Biochemist: This site on the plasmid pRiA4b ORF-3 family protein mixes acidic side chains with aromatic ones. How does a binder cover the greasy patches while accommodating all that negative charge?

The target sequence is: MARLVYQLKVTLRGTRPPIWRRLEVASDLTLGGLHEVLQISMGWTDGHLHAFVADGVEYGTPDPEWGTQVRDESRVRLTRVLRAPKDRLVYEYDFGDGWEHVVVLEKVLPFDPARHQDPLVTGGRRACPPEDCGGVFGFYRMLDVLGDPQHPEHGDMREWVGDVFEPDVFDIEEANLLLRGG

The starting minibinder is: MRRRRYRRRFSGGGNEEYDKLDDMLMEAYEKLEEVEDKENPFAIKAEEALELLLLRVRRNMRGEVNDEELIVRLLEKFIEEMAKFLESEAEKR

The predicted pose of the binder on its target:
Amino acid sequence: MARLVYQLKVTLRGTRPPIWRRLEVASDLTLGGLHEVLQISMGWTDGHLHAFVADGVEYGTPDPEWGTQVRDESRVRLTRVLRAPKDRLVYEYDFGDGWEHVVVLEKVLPFDPARHQDPLVTGGRRACPPEDCGGVFGFYRMLDVLGDPQHPEHGDMREWVGDVFEPDVFDIEEANLLLRGG
Amino acid sequence: MRRRRYRRRFSGGGNEEYDKLDDMLMEAYEKLEEVEDKENPFAIKAEEALELLLLRVRRNMRGEVNDEELIVRLLEKFIEEMAKFLESEAEKR
Repeated sequence: MARLVYQLKVTLRGTRPPIWRRLEVASDLTLGGLHEVLQISMGWTDGHLHAFVADGVEYGTPDPEWGTQVRDESRVRLTRVLRAPKDRLVYEYDFGDGWEHVVVLEKVLPFDPARHQDPLVTGGRRACPPEDCGGVFGFYRMLDVLGDPQHPEHGDMREWVGDVFEPDVFDIEEANLLLRGG
Repeated sequence: MRRRRYRRRFSGGGNEEYDKLDDMLMEAYEKLEEVEDKENPFAIKAEEALELLLLRVRRNMRGEVNDEELIVRLLEKFIEEMAKFLESEAEKR
């Protein structure tokens, strides 16, 4: 059975210009595996709940205590939910901040053992919004405050987000290092 | 020291009752993030319940599903876990 590679474009909904990543992942990766790849390639720390939605069906980590009807993401491979170029699914992360990603299958490629032993980021733009910044709305408020040195919260916001946050920078080399296991 | 999120209400849908519920859930979520014992299992479960509630309330507001029964069950679970958390904090004193 020949392994294939899915080229995926991941776009964070509501961002202008788009915050996005392009990935090459094995087509037999599970949705649970994709979750881990998305966390690393976006730059988040997996401290919140997540879900996938495809054709109105929800996938995630089942928890009997909550009584939610989610299908087990560890048992669903990408080929089950993305079958042809232009197919898409939604990845939701942090239900408080409400981050939604549109994941589009762009191409199906041959698996190359020299290149595809680990998931690979091949493109992207802009920094990931910081954890707990308040979703898209909070992120753009944060950027407005940071961009206005006269804003009453400017100093506090700079301290909160840290000196090294650069909204237009995506460090693709760091993302790929982390995807290879560090 | 964590600062409050700089977040306005999530919905712009015009349903005042759901907007108020979303605001209350977000406030509770932010307060629970301030708990010092980050490893308290009841606080962790309560926080997970709040995240699930926020998701379901917001989907309901968008008209995507009618999840009212699930929302009630999640609220009951949240209250249950918060009661356990408060009891565990009282026992430390």

Structural biologist: It begins with its second helix against target Leu49, Trp66 and Phe95, while its arginines and a lysine pair with nearby carboxylates. Every structure and binding effect here comes from computation rather than measurement.

Biochemist: What does Arg56Tyr do in that second helix?

Structural biologist: The modelled interface improves greatly, making this the baseline. The arginine forms a salt bridge with target Glu58; tyrosine hydrogen-bonds to that glutamate and also rests against target Thr68. The ring probably adds buried surface while keeping a polar partner.

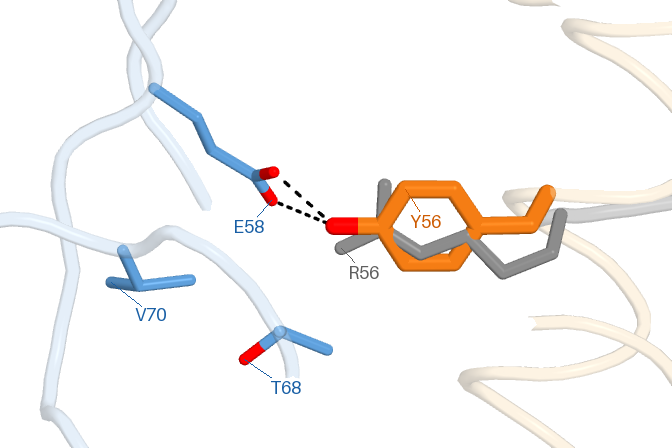
Arg56Tyr near target Glu58, Thr68 and Val70, with the old side chain gray, the new one orange and target residues blue. Each close-up shows one of several predicted models, with close polar atoms joined by dashes; the text counts only contacts that most of the models share.

Biochemist: And Leu55Phe, next door?

Structural biologist: It is expected to help, and is carried forward. Leucine touches only target Phe95, whereas phenylalanine also reaches target Ala51, Glu58 and Glu92. That broader coverage seems to outweigh losses elsewhere, including binder Arg59's salt bridge to target Glu92.

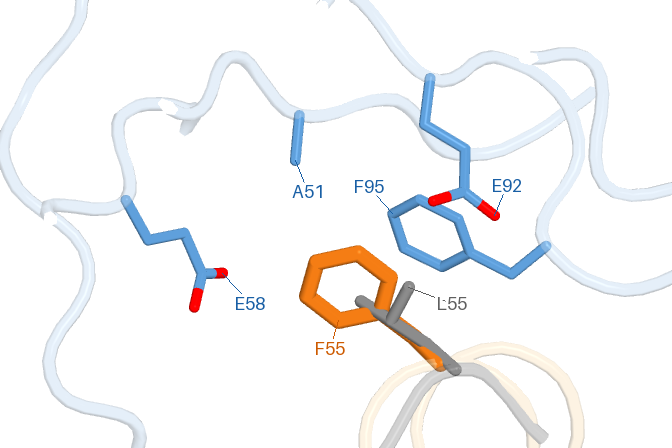
Leu55Phe among target Ala51, Glu58, Glu92 and Phe95.

Biochemist: How does Arg58Lys fare on the same helix?

Structural biologist: It underperforms badly in silico, so arginine stays. Binder Arg58 hydrogen-bonds to the backbone of target Phe95 and Gly96, while lysine pairs with target Glu92 and Glu100 instead. Charge alone apparently cannot replace the guanidinium group's hold on that loop.

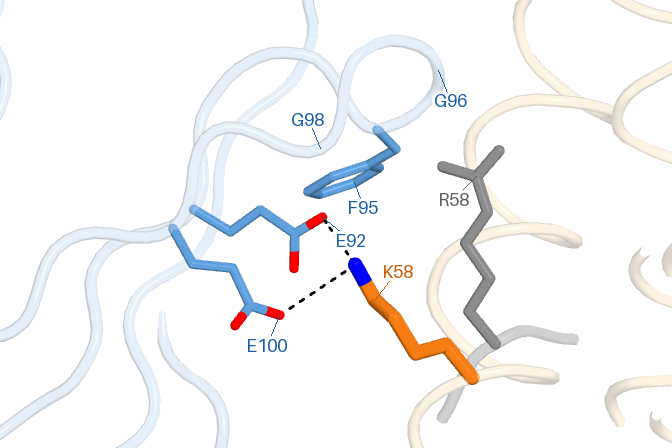
Arg58Lys with target Glu92, Phe95, Gly96, Gly98 and Glu100.

Biochemist: What about Phe10Tyr, in the binder's N-terminal loop?

Structural biologist: The modelled interface is essentially unchanged, and so is the baseline. Neither ring makes lasting contact with the target, so the added hydroxyl presumably has little to do.

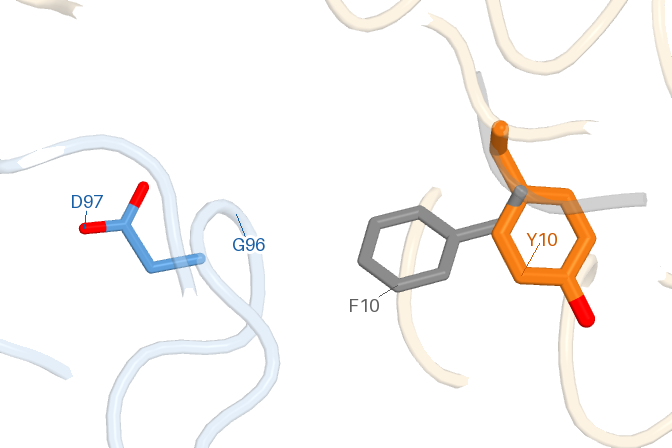
Phe10Tyr with target Gly96 and Asp97.

Biochemist: And Arg4Glu, a charge reversal in that loop?

Structural biologist: It performs about equally in silico and is set aside. Arginine only grazes target Asp132, and glutamate lands near the similarly charged target Glu153. Binder Lys77 also loses a salt bridge to target Glu65, at no evident cost.

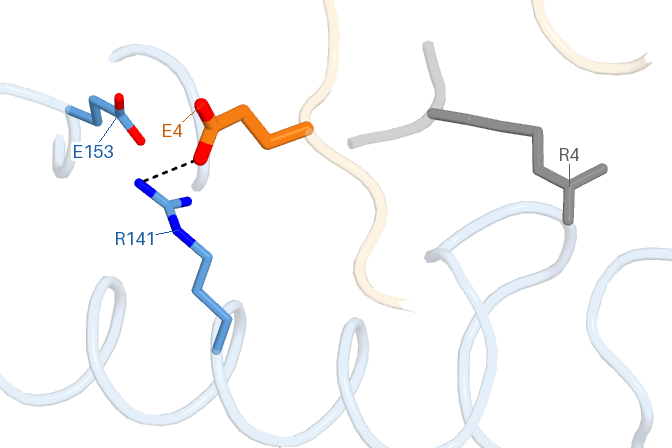
Arg4Glu near target Arg141 and Glu153, with the old binder superimposed on the new pose.

Biochemist: What comes of Phe10Leu/Arg59Glu?

Structural biologist: This variant is expected to be a much weaker binder and is dropped. Position 10 remains unengaged, but position 59 trades a salt bridge with target Glu58 for a like-charge encounter. Binder Phe55, Tyr56 and Leu70 also lose some packing. Repulsion is the likely cause, though neither mutation is tested alone.

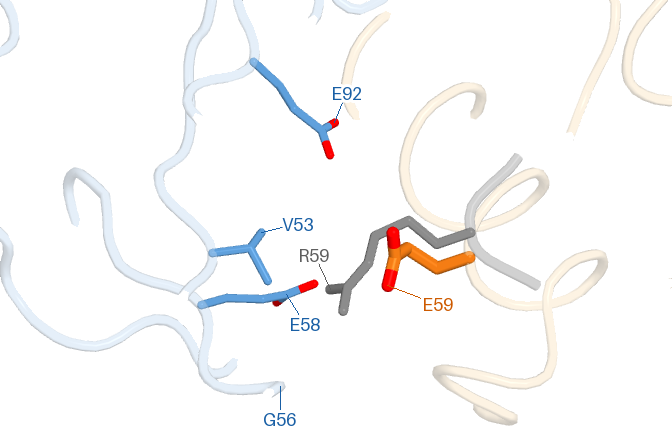
Arg59Glu with target Val53, Gly56, Glu58 and Glu92.

Biochemist: How about Glu33Asn, in the first helix?

Structural biologist: It outperforms the baseline in silico and replaces it. Glutamate sits close to target Asp132, while the neutral asparagine has no persistent partner. The gain plausibly comes from relieving repulsion.

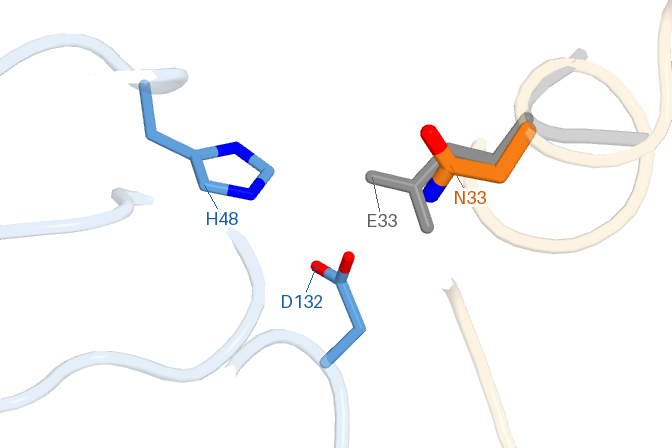
Glu33Asn with target His48 and Asp132.

Biochemist: Back on the second helix, what does Arg59Lys do?

Structural biologist: It is expected to make little difference, so arginine remains. The salt bridge moves from target Glu58 to target Glu92. With acids on either side, this position appears able to use either positive side chain.

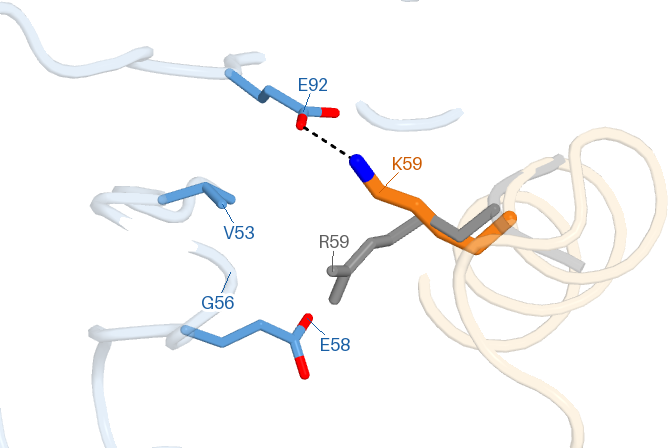
Arg59Lys with target Val53, Gly56, Glu58 and Glu92.

Biochemist: And the opposite exchange, Lys45Arg?

Structural biologist: The modelled interface holds level, and the baseline keeps lysine. Both residues form salt bridges with target Asp63 and Glu65 and lie against target Trp66. A long chain with a positive tip seems to serve either way.

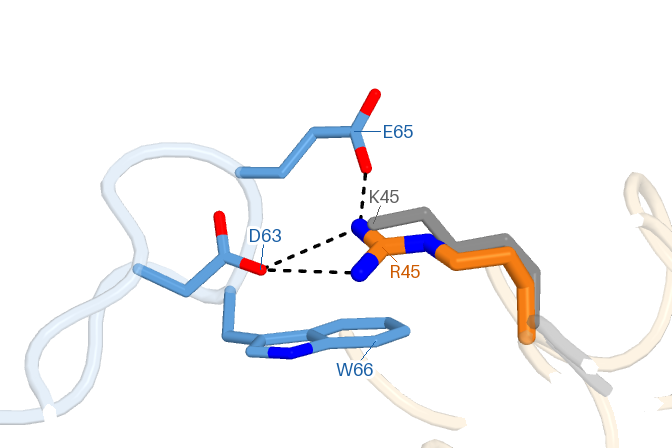
Lys45Arg beside target Asp63, Glu65 and Trp66.

Biochemist: What happens with Arg73Ile/Lys77Leu in the third helix?

Structural biologist: The modelled interface deteriorates sharply, and the pair is discarded. Arg73 brushes target Trp66 and Gly67, but isoleucine makes no stable contact. Leucine at 77 keeps the lysine's contact with target Trp66 but loses target Glu65. Removing positive charge beside an acidic patch may be responsible, although the two effects cannot be separated.

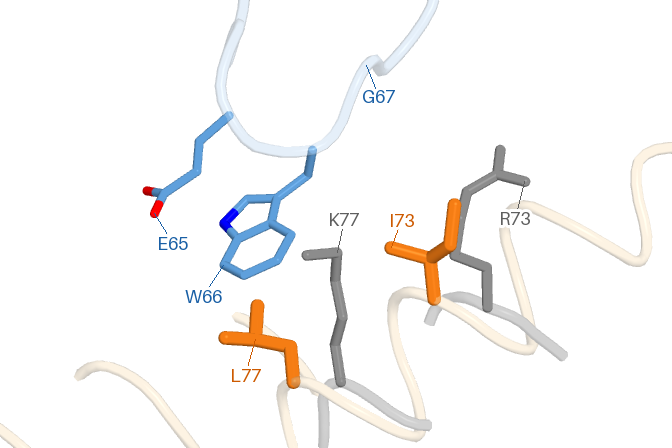
Arg73Ile/Lys77Leu with target Glu65, Trp66 and Gly67.

Biochemist: And Glu47Asp/Arg58Leu, both in the second helix?

Structural biologist: The pair is expected to hurt severely and is not kept. In the baseline, Glu47 lightly touches target His48, and Arg58 holds the backbone of target Phe95 and Gly96. The variant cannot be placed reliably, so its contacts are unknown. Leucine's side chain cannot donate hydrogen bonds, which fits the lysine result at 58, but Asp47 may contribute too.

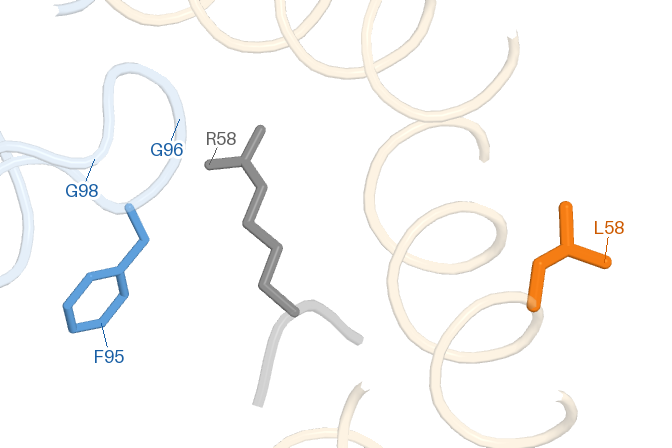
Arg58Leu near target Phe95, Gly96 and Gly98, with the variant superimposed on the earlier design's pose.

Biochemist: Does Arg9Lys, in the N-terminal loop, change anything?

Structural biologist: No appreciable effect is expected, and the baseline stands. Arginine just skims target Phe137, and lysine finds no regular partner, suggesting that little rests on this position.

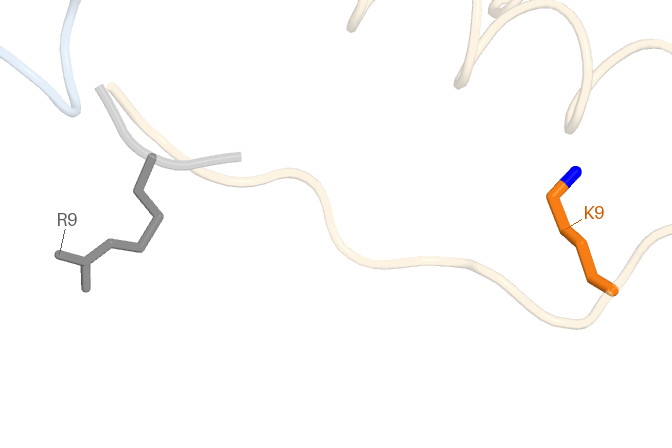
Arg9Lys, with the old binder superimposed on the new pose and no target residue close enough to draw.

Biochemist: What is the result of Asn33Glu/Phe55Tyr?

Structural biologist: It is expected to be a weaker binder, so both mutations are left behind. Glu33 again lies near target Asp132, while Tyr55 touches the same residues as phenylalanine. Hydrogen bonds from binder Tyr29 to target Asp94 and binder Glu51 to target His48 disappear. The earlier comparison at 33 suggests glutamate could explain the decline, leaving tyrosine's effect unresolved.

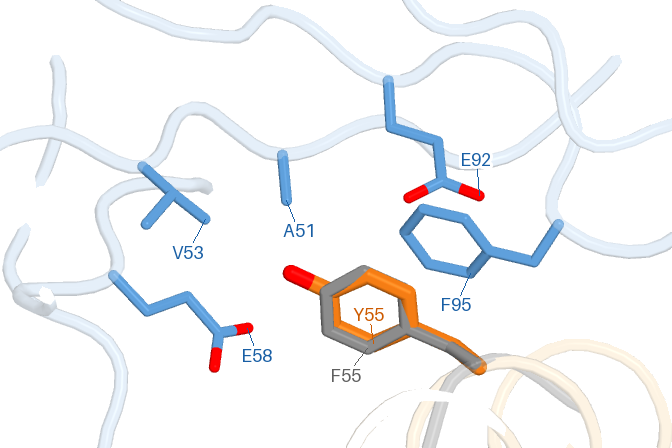
Phe55Tyr among target Ala51, Val53, Glu58, Glu92 and Phe95.

Biochemist: And Glu30Arg/Leu53Val, spanning the first two helices?

Structural biologist: The modelled interface improves, and this becomes the baseline. Neither position engages the target steadily before or after, so direct contacts do not explain it. Elsewhere, binder Glu47 gains a hydrogen bond to target His48, and binder Arg62 a salt bridge to target Glu92. A more positive overall charge or altered helix packing might contribute, but neither mutation can be singled out.

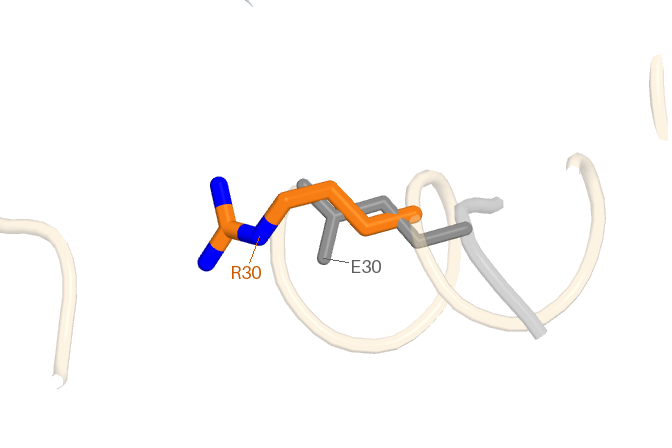
Glu30Arg, with no target residue close enough to draw.

Biochemist: How does Glu48Gln do in the second helix?

Structural biologist: It roughly matches the baseline in silico and is not adopted. Glutamine keeps the glutamate's packing against target Leu49 and adds target Trp66. The charge here seems to matter little.

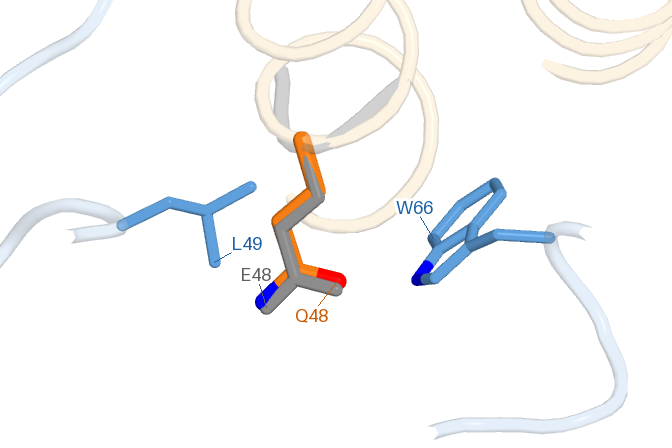
Glu48Gln beside target Leu49 and Trp66.

Biochemist: What about Arg8Tyr, in the N-terminal loop?

Structural biologist: It is expected neither to help nor to hurt, so arginine stays. Neither side chain settles against the target, and the contacts gained and lost elsewhere bring no clear net benefit.

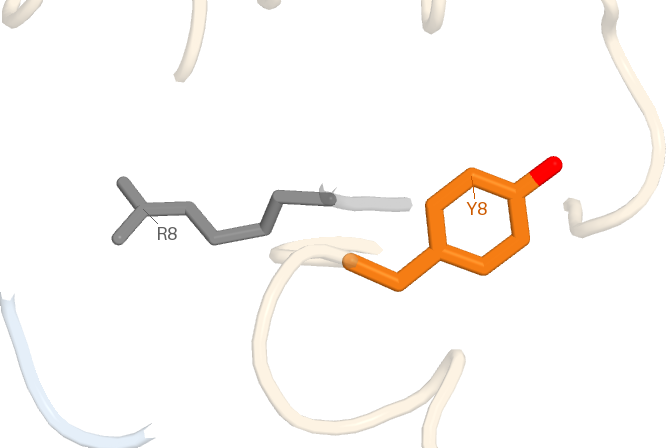
Arg8Tyr, with the old binder superimposed on the new pose and no target residue close enough to draw.

Biochemist: And Leu52Asn, midway along the second helix?

Structural biologist: The modelled interface comes out about even, and leucine is retained. Leucine nestles against target Leu49, Trp66 and Phe95, whereas asparagine keeps only Trp66. Losing that hydrophobic packing might seem costly, and the contacts do not clearly explain why it is tolerated.

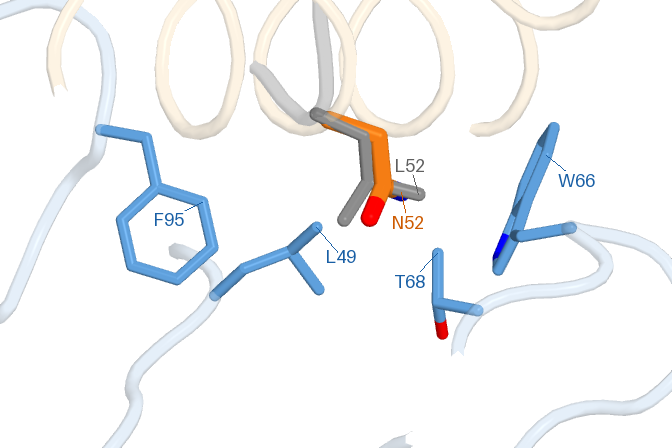
Leu52Asn with target Leu49, Trp66, Thr68 and Phe95.

Biochemist: Which design comes out best overall?

Structural biologist: The one carrying Glu30Arg/Glu33Asn/Leu53Val/Leu55Phe/Arg56Tyr. It is expected to be a much stronger binder than the start, and its interface is predicted with confidence.

Its sequence is: MRRRRYRRRFSGGGNEEYDKLDDMLMEAYRKLNEVEDKENPFAIKAEEALELVLFYVRRNMRGEVNDEELIVRLLEKFIEEMAKFLESEAEKR

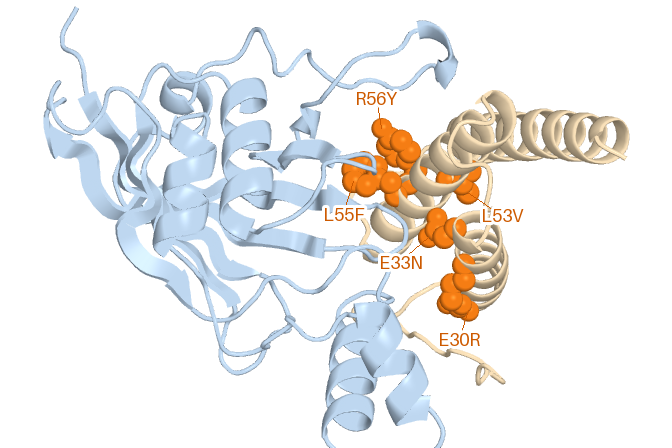
The whole final complex, with the target pale blue, the binder pale orange and side chains that differ from the start as orange spheres.

Biochemist: So what does this target want from a binder?

Structural biologist: The predictions favor a central helix with aromatic rings and well-placed positive charges. They favor phenylalanine at binder position 55, spreading from target Phe95 toward Ala51, and tyrosine at 56, joining target Glu58 and Thr68. Position 58 calls for arginine to hold the backbone of target Phe95 and Gly96, while 45 and 59 accept either lysine or arginine.

Around that core, binder Glu51 hydrogen-bonds to target His48, and binder Arg62 pairs with target Glu92 and Glu100, though neither is varied. Binder Leu52, Leu74 and Lys77 help cover target Trp66, with 52 tolerating asparagine. The N-terminal loop seems largely indifferent to the single changes tried.

The predictions argue against replacing binder Arg58, making binder Arg73 and Lys77 hydrophobic together, or placing an acid at binder position 33, and probably 59, where it faces a target carboxylate.